Designing a small helical binder for a Bdellovibrio prolyl 4-hydroxylase domain protein

A phenylalanine on a strand marked this site, alongside a helix bearing leucines and a scattering of acidic side chains. Our target was the prolyl 4-hydroxylase alpha subunit domain-containing protein from Bdellovibrio, and our binder had 90 residues.

Target sequence: MNSSFLQNTSVNQFQIPWNHFVIDNFLPQKQFKKIQKQLCSIVGGYQKRENDLFDLNFMFVPDLNLAKFFLSDDFKSFLEETVQEKLELYEEGLVQLRLMTPASPAMPPHIDDQEDGRSLVCIYYLSSDWHSDKGGELWLHENNVKTKREESKVIQPLENRMVLFFADDTNWHSVTKVKNWNRYSIISEWIVQEAQ

Starting binder: SDKEILILYLYEFIVLLQNGDFSSEALKEIFKEMDEDFKLSDDDQELFEEVLEIAEELKENGIPDSNNERADKIQSYFKKVLKKILKRLK

A model of the two together, with the target as the first chain:
Amino acid sequence: MNSSFLQNTSVNQFQIPWNHFVIDNFLPQKQFKKIQKQLCSIVGGYQKRENDLFDLNFMFVPDLNLAKFFLSDDFKSFLEETVQEKLELYEEGLVQLRLMTPASPAMPPHIDDQEDGRSLVCIYYLSSDWHSDKGGELWLHENNVKTKREESKVIQPLENRMVLFFADDTNWHSVTKVKNWNRYSIISEWIVQEAQ
Amino acid sequence: SDKEILILYLYEFIVLLQNGDFSSEALKEIFKEMDEDFKLSDDDQELFEEVLEIAEELKENGIPDSNNERADKIQSYFKKVLKKILKRLK
């Protein structure tokens, strides 16, 4: 998979409610439609992982060429330049395809676990035909108290959109219930390295 | 980088396990290719045997009613293999 498009990628950075990045139309359209058709057809073979907060349906991305891109030094360098931190891939998570269906519970307001250090979360949305009645939105909350819709920033799970944010203990977020739609995303985590 | 190449071999291996497409021959072929790229040691044969044992356990136990057991075994496999190989590359 060619990485030359990364040189022309436009990144939108936001500070409210906390630091995050949104990249629309991340992959060139022809490449994106190919991977969307391949990955969004996978309805079985997911691992289900329950924890205290929510259920997780995932598999490791089965397309090795696509996984190779997200595991590459070129993609890592793109992330490092974007967020201005040195990064190493979280090797236990690698690159995951995650699925939320109408049978999946919403993800309630939470912060991510930082046991293995401060991490950058990379979410890449795949599913087509999102409308507001589909749900599955990412809500960013200022804190664990102000979690109503009118108090939150809403990020729609639009196809070919990448979202980046650090798993800081102030970075409260949730995912709304998915309705009549399958929400596919590619997830990776990158551990922040201290300067040497 | 050598680390990128190694991670790609481990990732390919894990996708084989995930899909249930693995066999002793397929797994041994991945190890052979890694040896050609990295000139792996006799200690790396021990690592490979651990990988084979984990793969055989997953195959014998089948897919449990809960996906949590499969996810935990695959993740444990990742951790063990990756840590051992990364230590050797330092």

Every structure and binding change here was computed by a prediction model, and none was measured. At the start, the binder's first helix lay across the target's Phe60, Leu64 and Leu71, while its fourth helix reached the target's Glu91 and Glu92. Each design modified the current lead, initially this starting binder. Mutated residues always belonged to the binder, and the partners named for them to the target.

1. We began with Leu8 to Trp, where the leucine rested against the target's Lys68 and Leu71. Predicted affinity was unchanged from the current lead, which stayed. The indole kept those partners and added Leu64, so there seemed to be room for a large ring, though it brought no clear benefit.

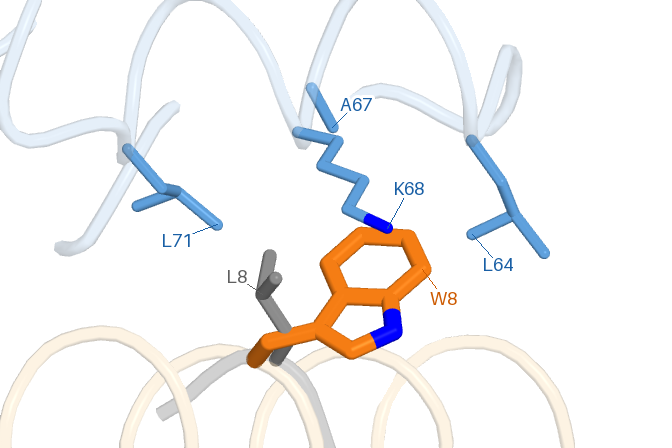
Leu8 to Trp beside Leu64, Lys68 and Leu71, with the old side chain gray, the new one orange and target residues blue. These views use one predicted model apiece and draw its polar contacts as dashes; the description keeps to bonds found in a majority of the models.

2. Next came Tyr11 to Asn. The tyrosine lay among the target's Phe60, Val61, Leu64, Ala67, Leu71 and Leu94, hydrogen bonding to the backbone of Val61 and Val95. The model expected binding to hold, and the lead stood. Asparagine retained only Leu71. New contacts from binder Ile7 to target Leu89 and binder Leu10 to target Leu94 may have compensated.

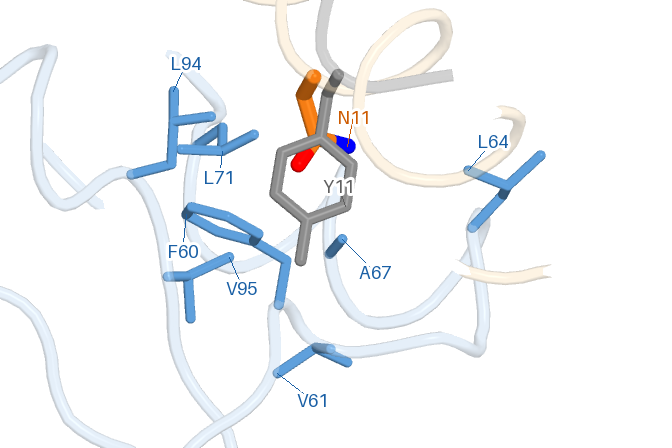
Tyr11 to Asn among Phe60, Val61, Leu71 and Val95.

3. Asn67 to Val changed a binder loop residue with no lasting target contact. The variant tied with the current lead on predicted affinity and was set aside. Valine made no steady contact either, which probably explained the tie.

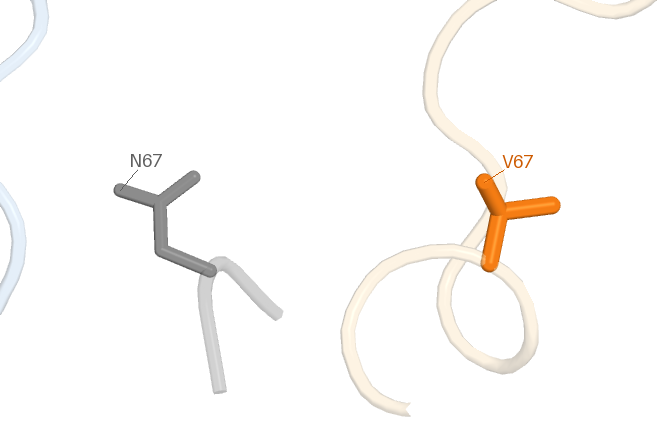
Asn67 to Val, with the old binder laid onto the new pose and no target residue nearby.

4. Glu12 to Trp came with Asp72 to His. The glutamate touched the target's Leu64, and the aspartate had no steady partner. This binder was predicted to stick about as well as the lead, which remained. Tryptophan still touched only Leu64, and histidine found no partner. Elsewhere, binder Ser66 gained a hydrogen bond to target Gln47, while binder Lys3 lost its salt bridge to target Glu91.

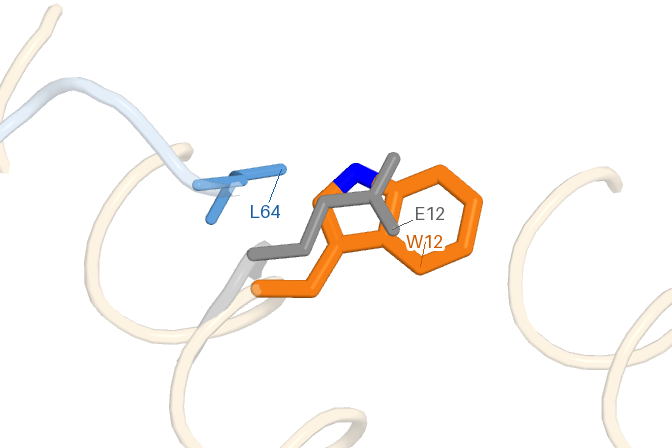
Glu12 to Trp beside Leu64.

5. Asp72 to Glu lengthened that same unengaged side chain in the binder's fourth helix. Computed affinity stayed level, so the lead stayed too. Glutamate kept the charge and likewise made no steady contact.

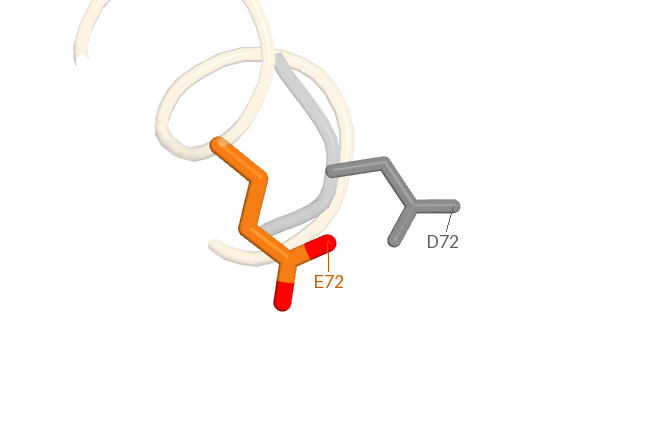
Asp72 to Glu, with the old binder laid onto the new pose and no target residue nearby.

6. Tyr11 to His was paired with Gln18 to Asn. The tyrosine filled the pocket by the target's Val61, while the glutamine lay against Met59 and Phe60 and hydrogen bonded to the Phe60 backbone. The model expected binding to fall sharply, and the pair was dropped. The binder could not be placed reliably. A shorter amide might have missed that backbone, but this design could not separate the mutations.

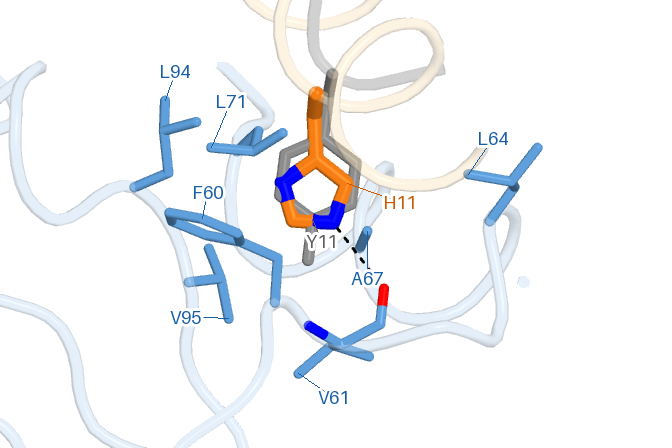
Tyr11 to His among Phe60, Val61, Leu71 and Val95.

7. Val15 to Phe accompanied Asn67 to Asp. The valine touched the target's Leu64, and the asparagine had no regular partner. The variant lost to the current lead on predicted affinity and was discarded. Phenylalanine reached Pro62 as well as Leu64, while aspartate stayed unengaged. The added contact did not explain the loss, though awkward bulk or the new charge might have.

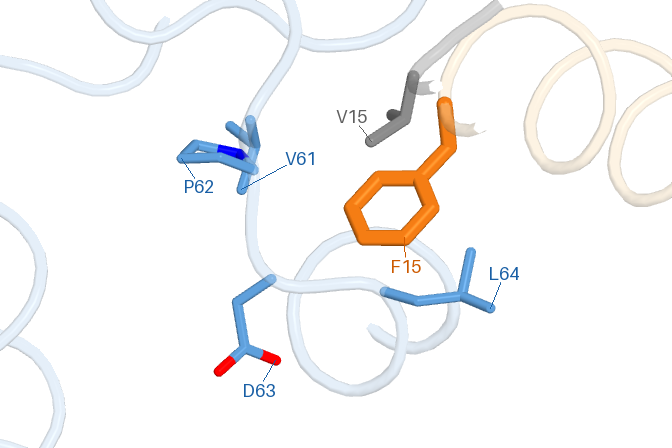
Val15 to Phe near Val61, Pro62, Asp63 and Leu64.

8. We then combined Ile7 to Met, Leu8 to Phe and Tyr11 to His. All the old residues touched the target's Leu71, with Leu8 also on Lys68 and Tyr11 in its pocket. This binder was predicted to stick better, and it became the current lead. Methionine reached Leu89 and Glu91, phenylalanine added Leu64, and histidine kept most of the pocket and the Val61 backbone hydrogen bond. Broader nonpolar coverage plausibly helped, although no single mutation could take the credit. Since histidine was tolerated here, suspicion for design 6 shifted toward Gln18 to Asn.

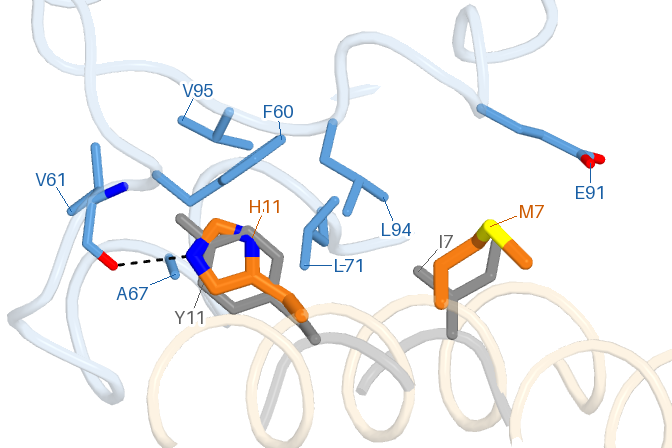
Tyr11 to His and Ile7 to Met near Phe60, Val61, Leu71, Glu91 and Leu94.

9. Glu4 to Met replaced an acid that touched the target's Ser72 and Asp73, hydrogen bonding to the Asp73 backbone but sitting near its negative charge. Predicted affinity improved, and this became the lead. Methionine settled against Leu71, Asp73, Lys76 and Trp190. Removing charge repulsion while covering nonpolar surface probably outweighed the lost hydrogen bond.

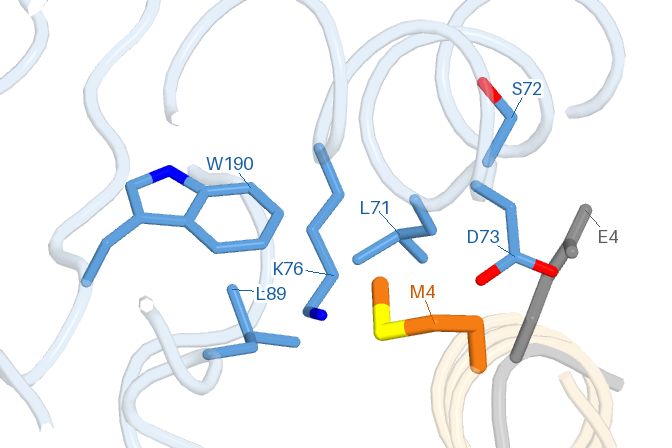
Glu4 to Met near Leu71, Asp73, Lys76 and Trp190.

10. Phe8 to Trp came with Val15 to Ser. In the current lead, the phenylalanine covered the target's Leu64, Lys68 and Leu71, and the valine met Phe60, Pro62 and Leu64. The model expected binding to drop steeply, and the lead stood. Tryptophan traded Leu71 for Ala67, and serine only grazed Val61 and Leu64. Tryptophan had been tolerated in design 1, so a small polar residue facing a greasy patch was the likelier cause.

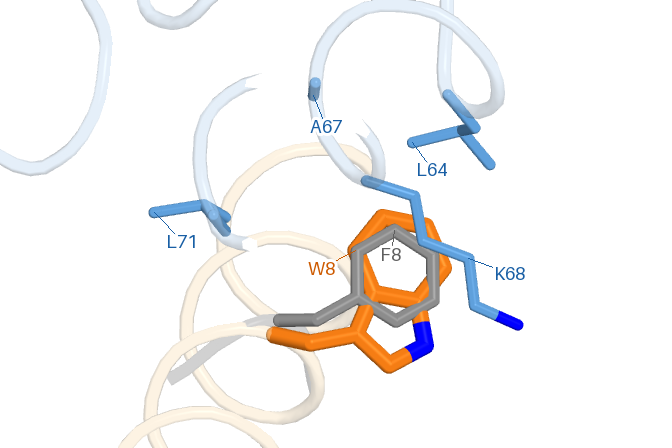
Phe8 to Trp beside Leu64, Ala67, Lys68 and Leu71.

11. Met4 to Phe, His11 to Ile and Ile14 to Tyr went in together. The methionine lay by the target's Trp190, the histidine bonded to the Val61 backbone, and the isoleucine touched Phe60. The variant lost heavily on predicted affinity and was dropped. No dependable binding arrangement emerged. The new rings may have crowded the interface, and isoleucine could not supply histidine's hydrogen bond, but the cause stayed unresolved.

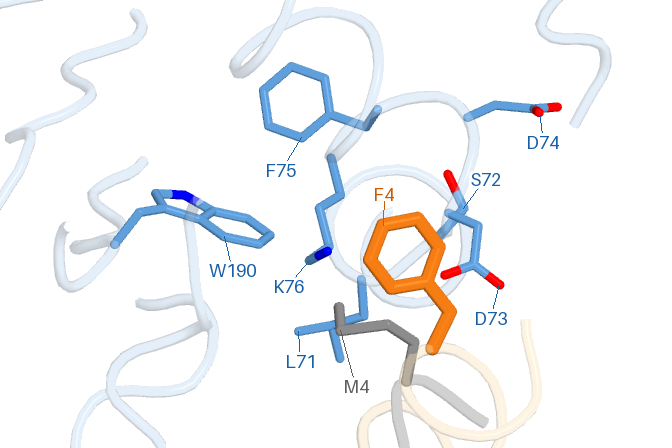
Met4 to Phe near Leu71, Asp73, Lys76 and Trp190, with the variant laid onto the earlier design's pose.

12. We next tried Ser1 to Pro, Phe8 to Val and Glu12 to Asp. The serine hydrogen bonded to the target's Asp73, the phenylalanine spanned Leu64, Lys68 and Leu71, and the glutamate touched Leu64. This binder was predicted to stick less well than the lead, which remained. Proline merely brushed Asp73, valine lost Leu64, and aspartate kept it. Lost hydrogen bonds and thinner packing could both have contributed.

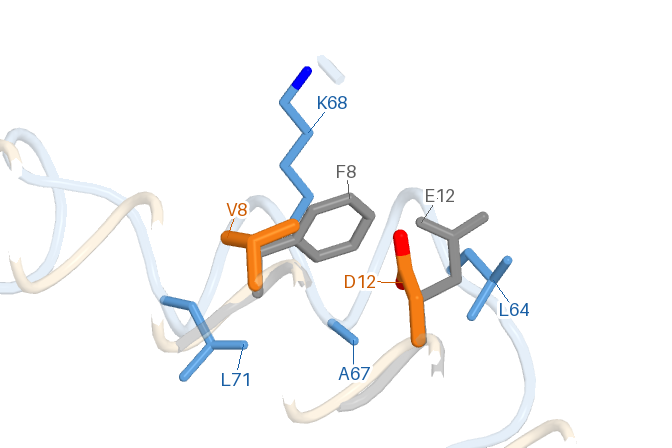
Phe8 to Val and Glu12 to Asp beside Leu64, Lys68 and Leu71.

13. Val15 to Ile enlarged the residue facing the target's Phe60, Pro62 and Leu64. Computed affinity held steady, and we kept valine. Isoleucine touched only Phe60, yet its similar branched, nonpolar character apparently sufficed.

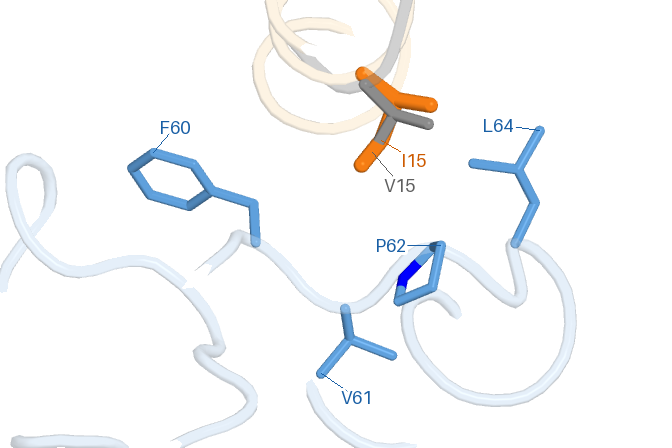
Val15 to Ile near Phe60, Pro62 and Leu64.

14. Glu33 to Gln and Val51 to Ile altered the binder's second and third helices, where neither residue had a steady target partner. The model expected binding to rise, and both were carried into the new lead. Neither replacement engaged the target, so contacts did not explain the gain. An effect on the binder's own fold or charge was possible.

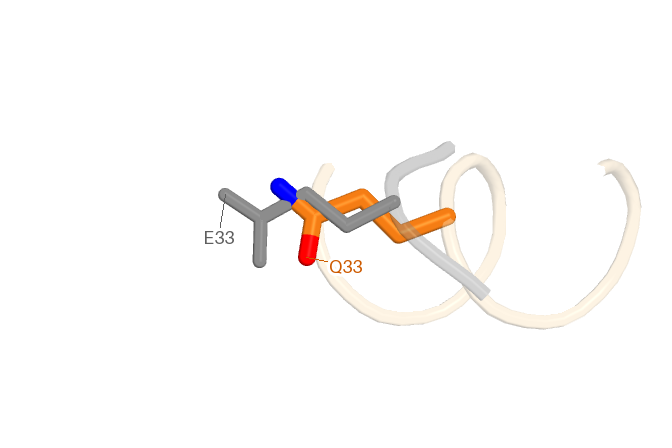
Glu33 to Gln, with no target residue close enough to draw.

15. His11 to Glu changed the residue nestled among the target's Phe60, Val61, Ala67, Leu71 and Val95. The variant fell far behind the current lead on predicted affinity and was discarded. The model found no trustworthy placement. Burying a negative charge in this nonpolar pocket was probably costly, especially as glutamate could not donate a hydrogen bond to the Val61 backbone.

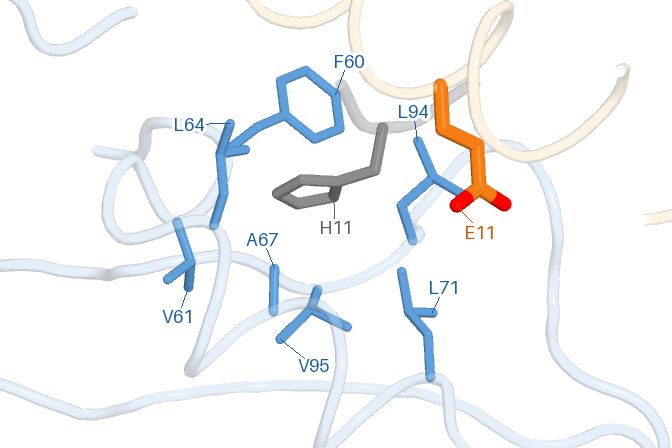
His11 to Glu among Phe60, Val61, Leu71 and Val95, with the variant laid onto the earlier design's pose.

16. Ser1 to Tyr was paired with Phe8 to Ala, replacing the hydrogen bonding partner of the target's Asp73 and the ring over Leu64, Lys68 and Leu71. This binder was predicted to stick worse, so the lead stood. Tyrosine leaned on Asp73 without hydrogen bonding, and alanine scarcely reached Lys68 and Leu71. As in design 12, either loss could have been responsible.

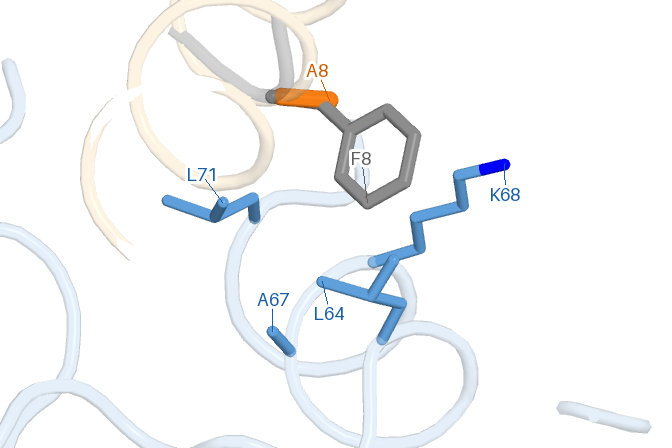
Phe8 to Ala beside Leu64, Lys68 and Leu71.

17. Glu12 to Arg reversed a charge next to the target's Leu64. Predicted affinity was about the same, and we kept glutamate. Arginine also touched Leu64, suggesting that charge mattered little here.

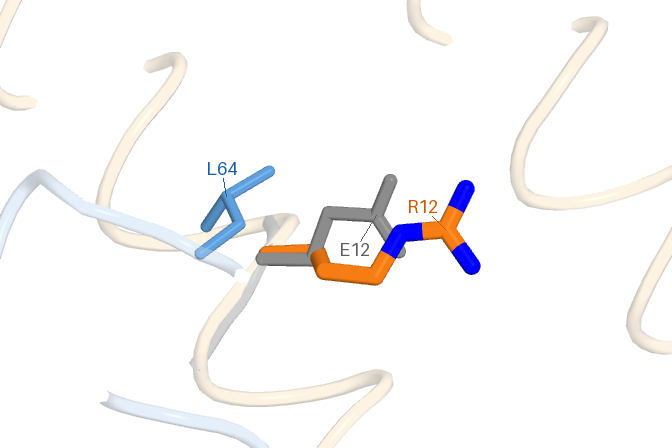
Glu12 to Arg beside Leu64.

18. Ser1 to Leu, Lys3 to Met and Leu10 to Phe were combined. The serine bonded to the target's Asp73, the lysine formed salt bridges with Glu88 and Glu91, and the leucine touched Leu94. The model expected binding to fall sharply, and the lead stayed. The complex was too uncertain for us to read contacts. Losing polar partners for the target's acids was a plausible cause, as was the bulkier ring.

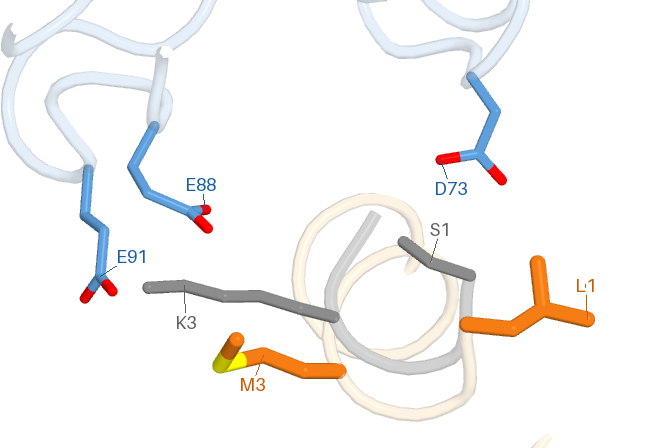
Lys3 to Met and Ser1 to Leu near Asp73, Glu88 and Glu91, with the variant laid onto the earlier design's pose.

The best binder was design 14, carrying Met4, Met7, Phe8, His11, Gln33 and Ile51. It had a confidently modelled interface and far better predicted binding than the start.

Final binder: SDKMILMFYLHEFIVLLQNGDFSSEALKEIFKQMDEDFKLSDDDQELFEEILEIAEELKENGIPDSNNERADKIQSYFKKVLKKILKRLK

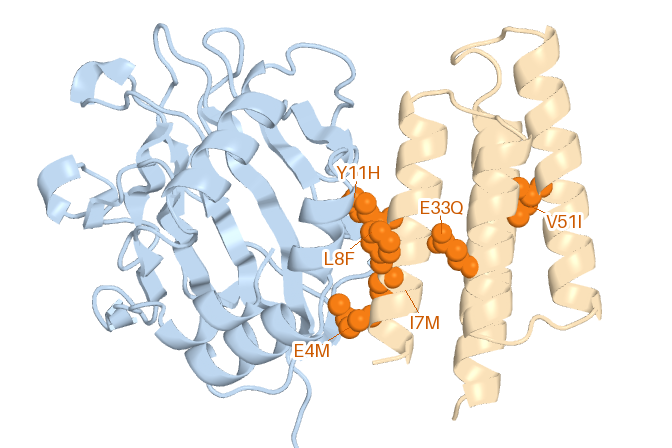
The final complex, with the target pale blue, the binder pale orange and side chains that differ from the start as orange spheres.

So what did this target want? The predictions favored an interface carried by the binder's first helix, with a largely nonpolar face. Methionine at binder position 4, beside target Trp190, was the clearest single gain. Met7, Phe8 and His11 succeeded as a group around the target's leucines, with a neutral hydrogen bond donor suiting position 11. Position 15 favored a modest branched hydrophobe, while position 12 was permissive.

The favored designs also kept binder Leu10 on target Leu94 and binder Ile14 on target Phe60, together with polar anchors: Ser1 to target Asp73, Lys3 to target Glu88 and Glu91, and Gln18 to the target's Phe60 backbone. The predictions argued against glutamate at binder positions 4 and 11. Less certainly, because those mutations came in combinations, they discouraged small residues at 8, serine or phenylalanine at 15, and replacing the polar anchors.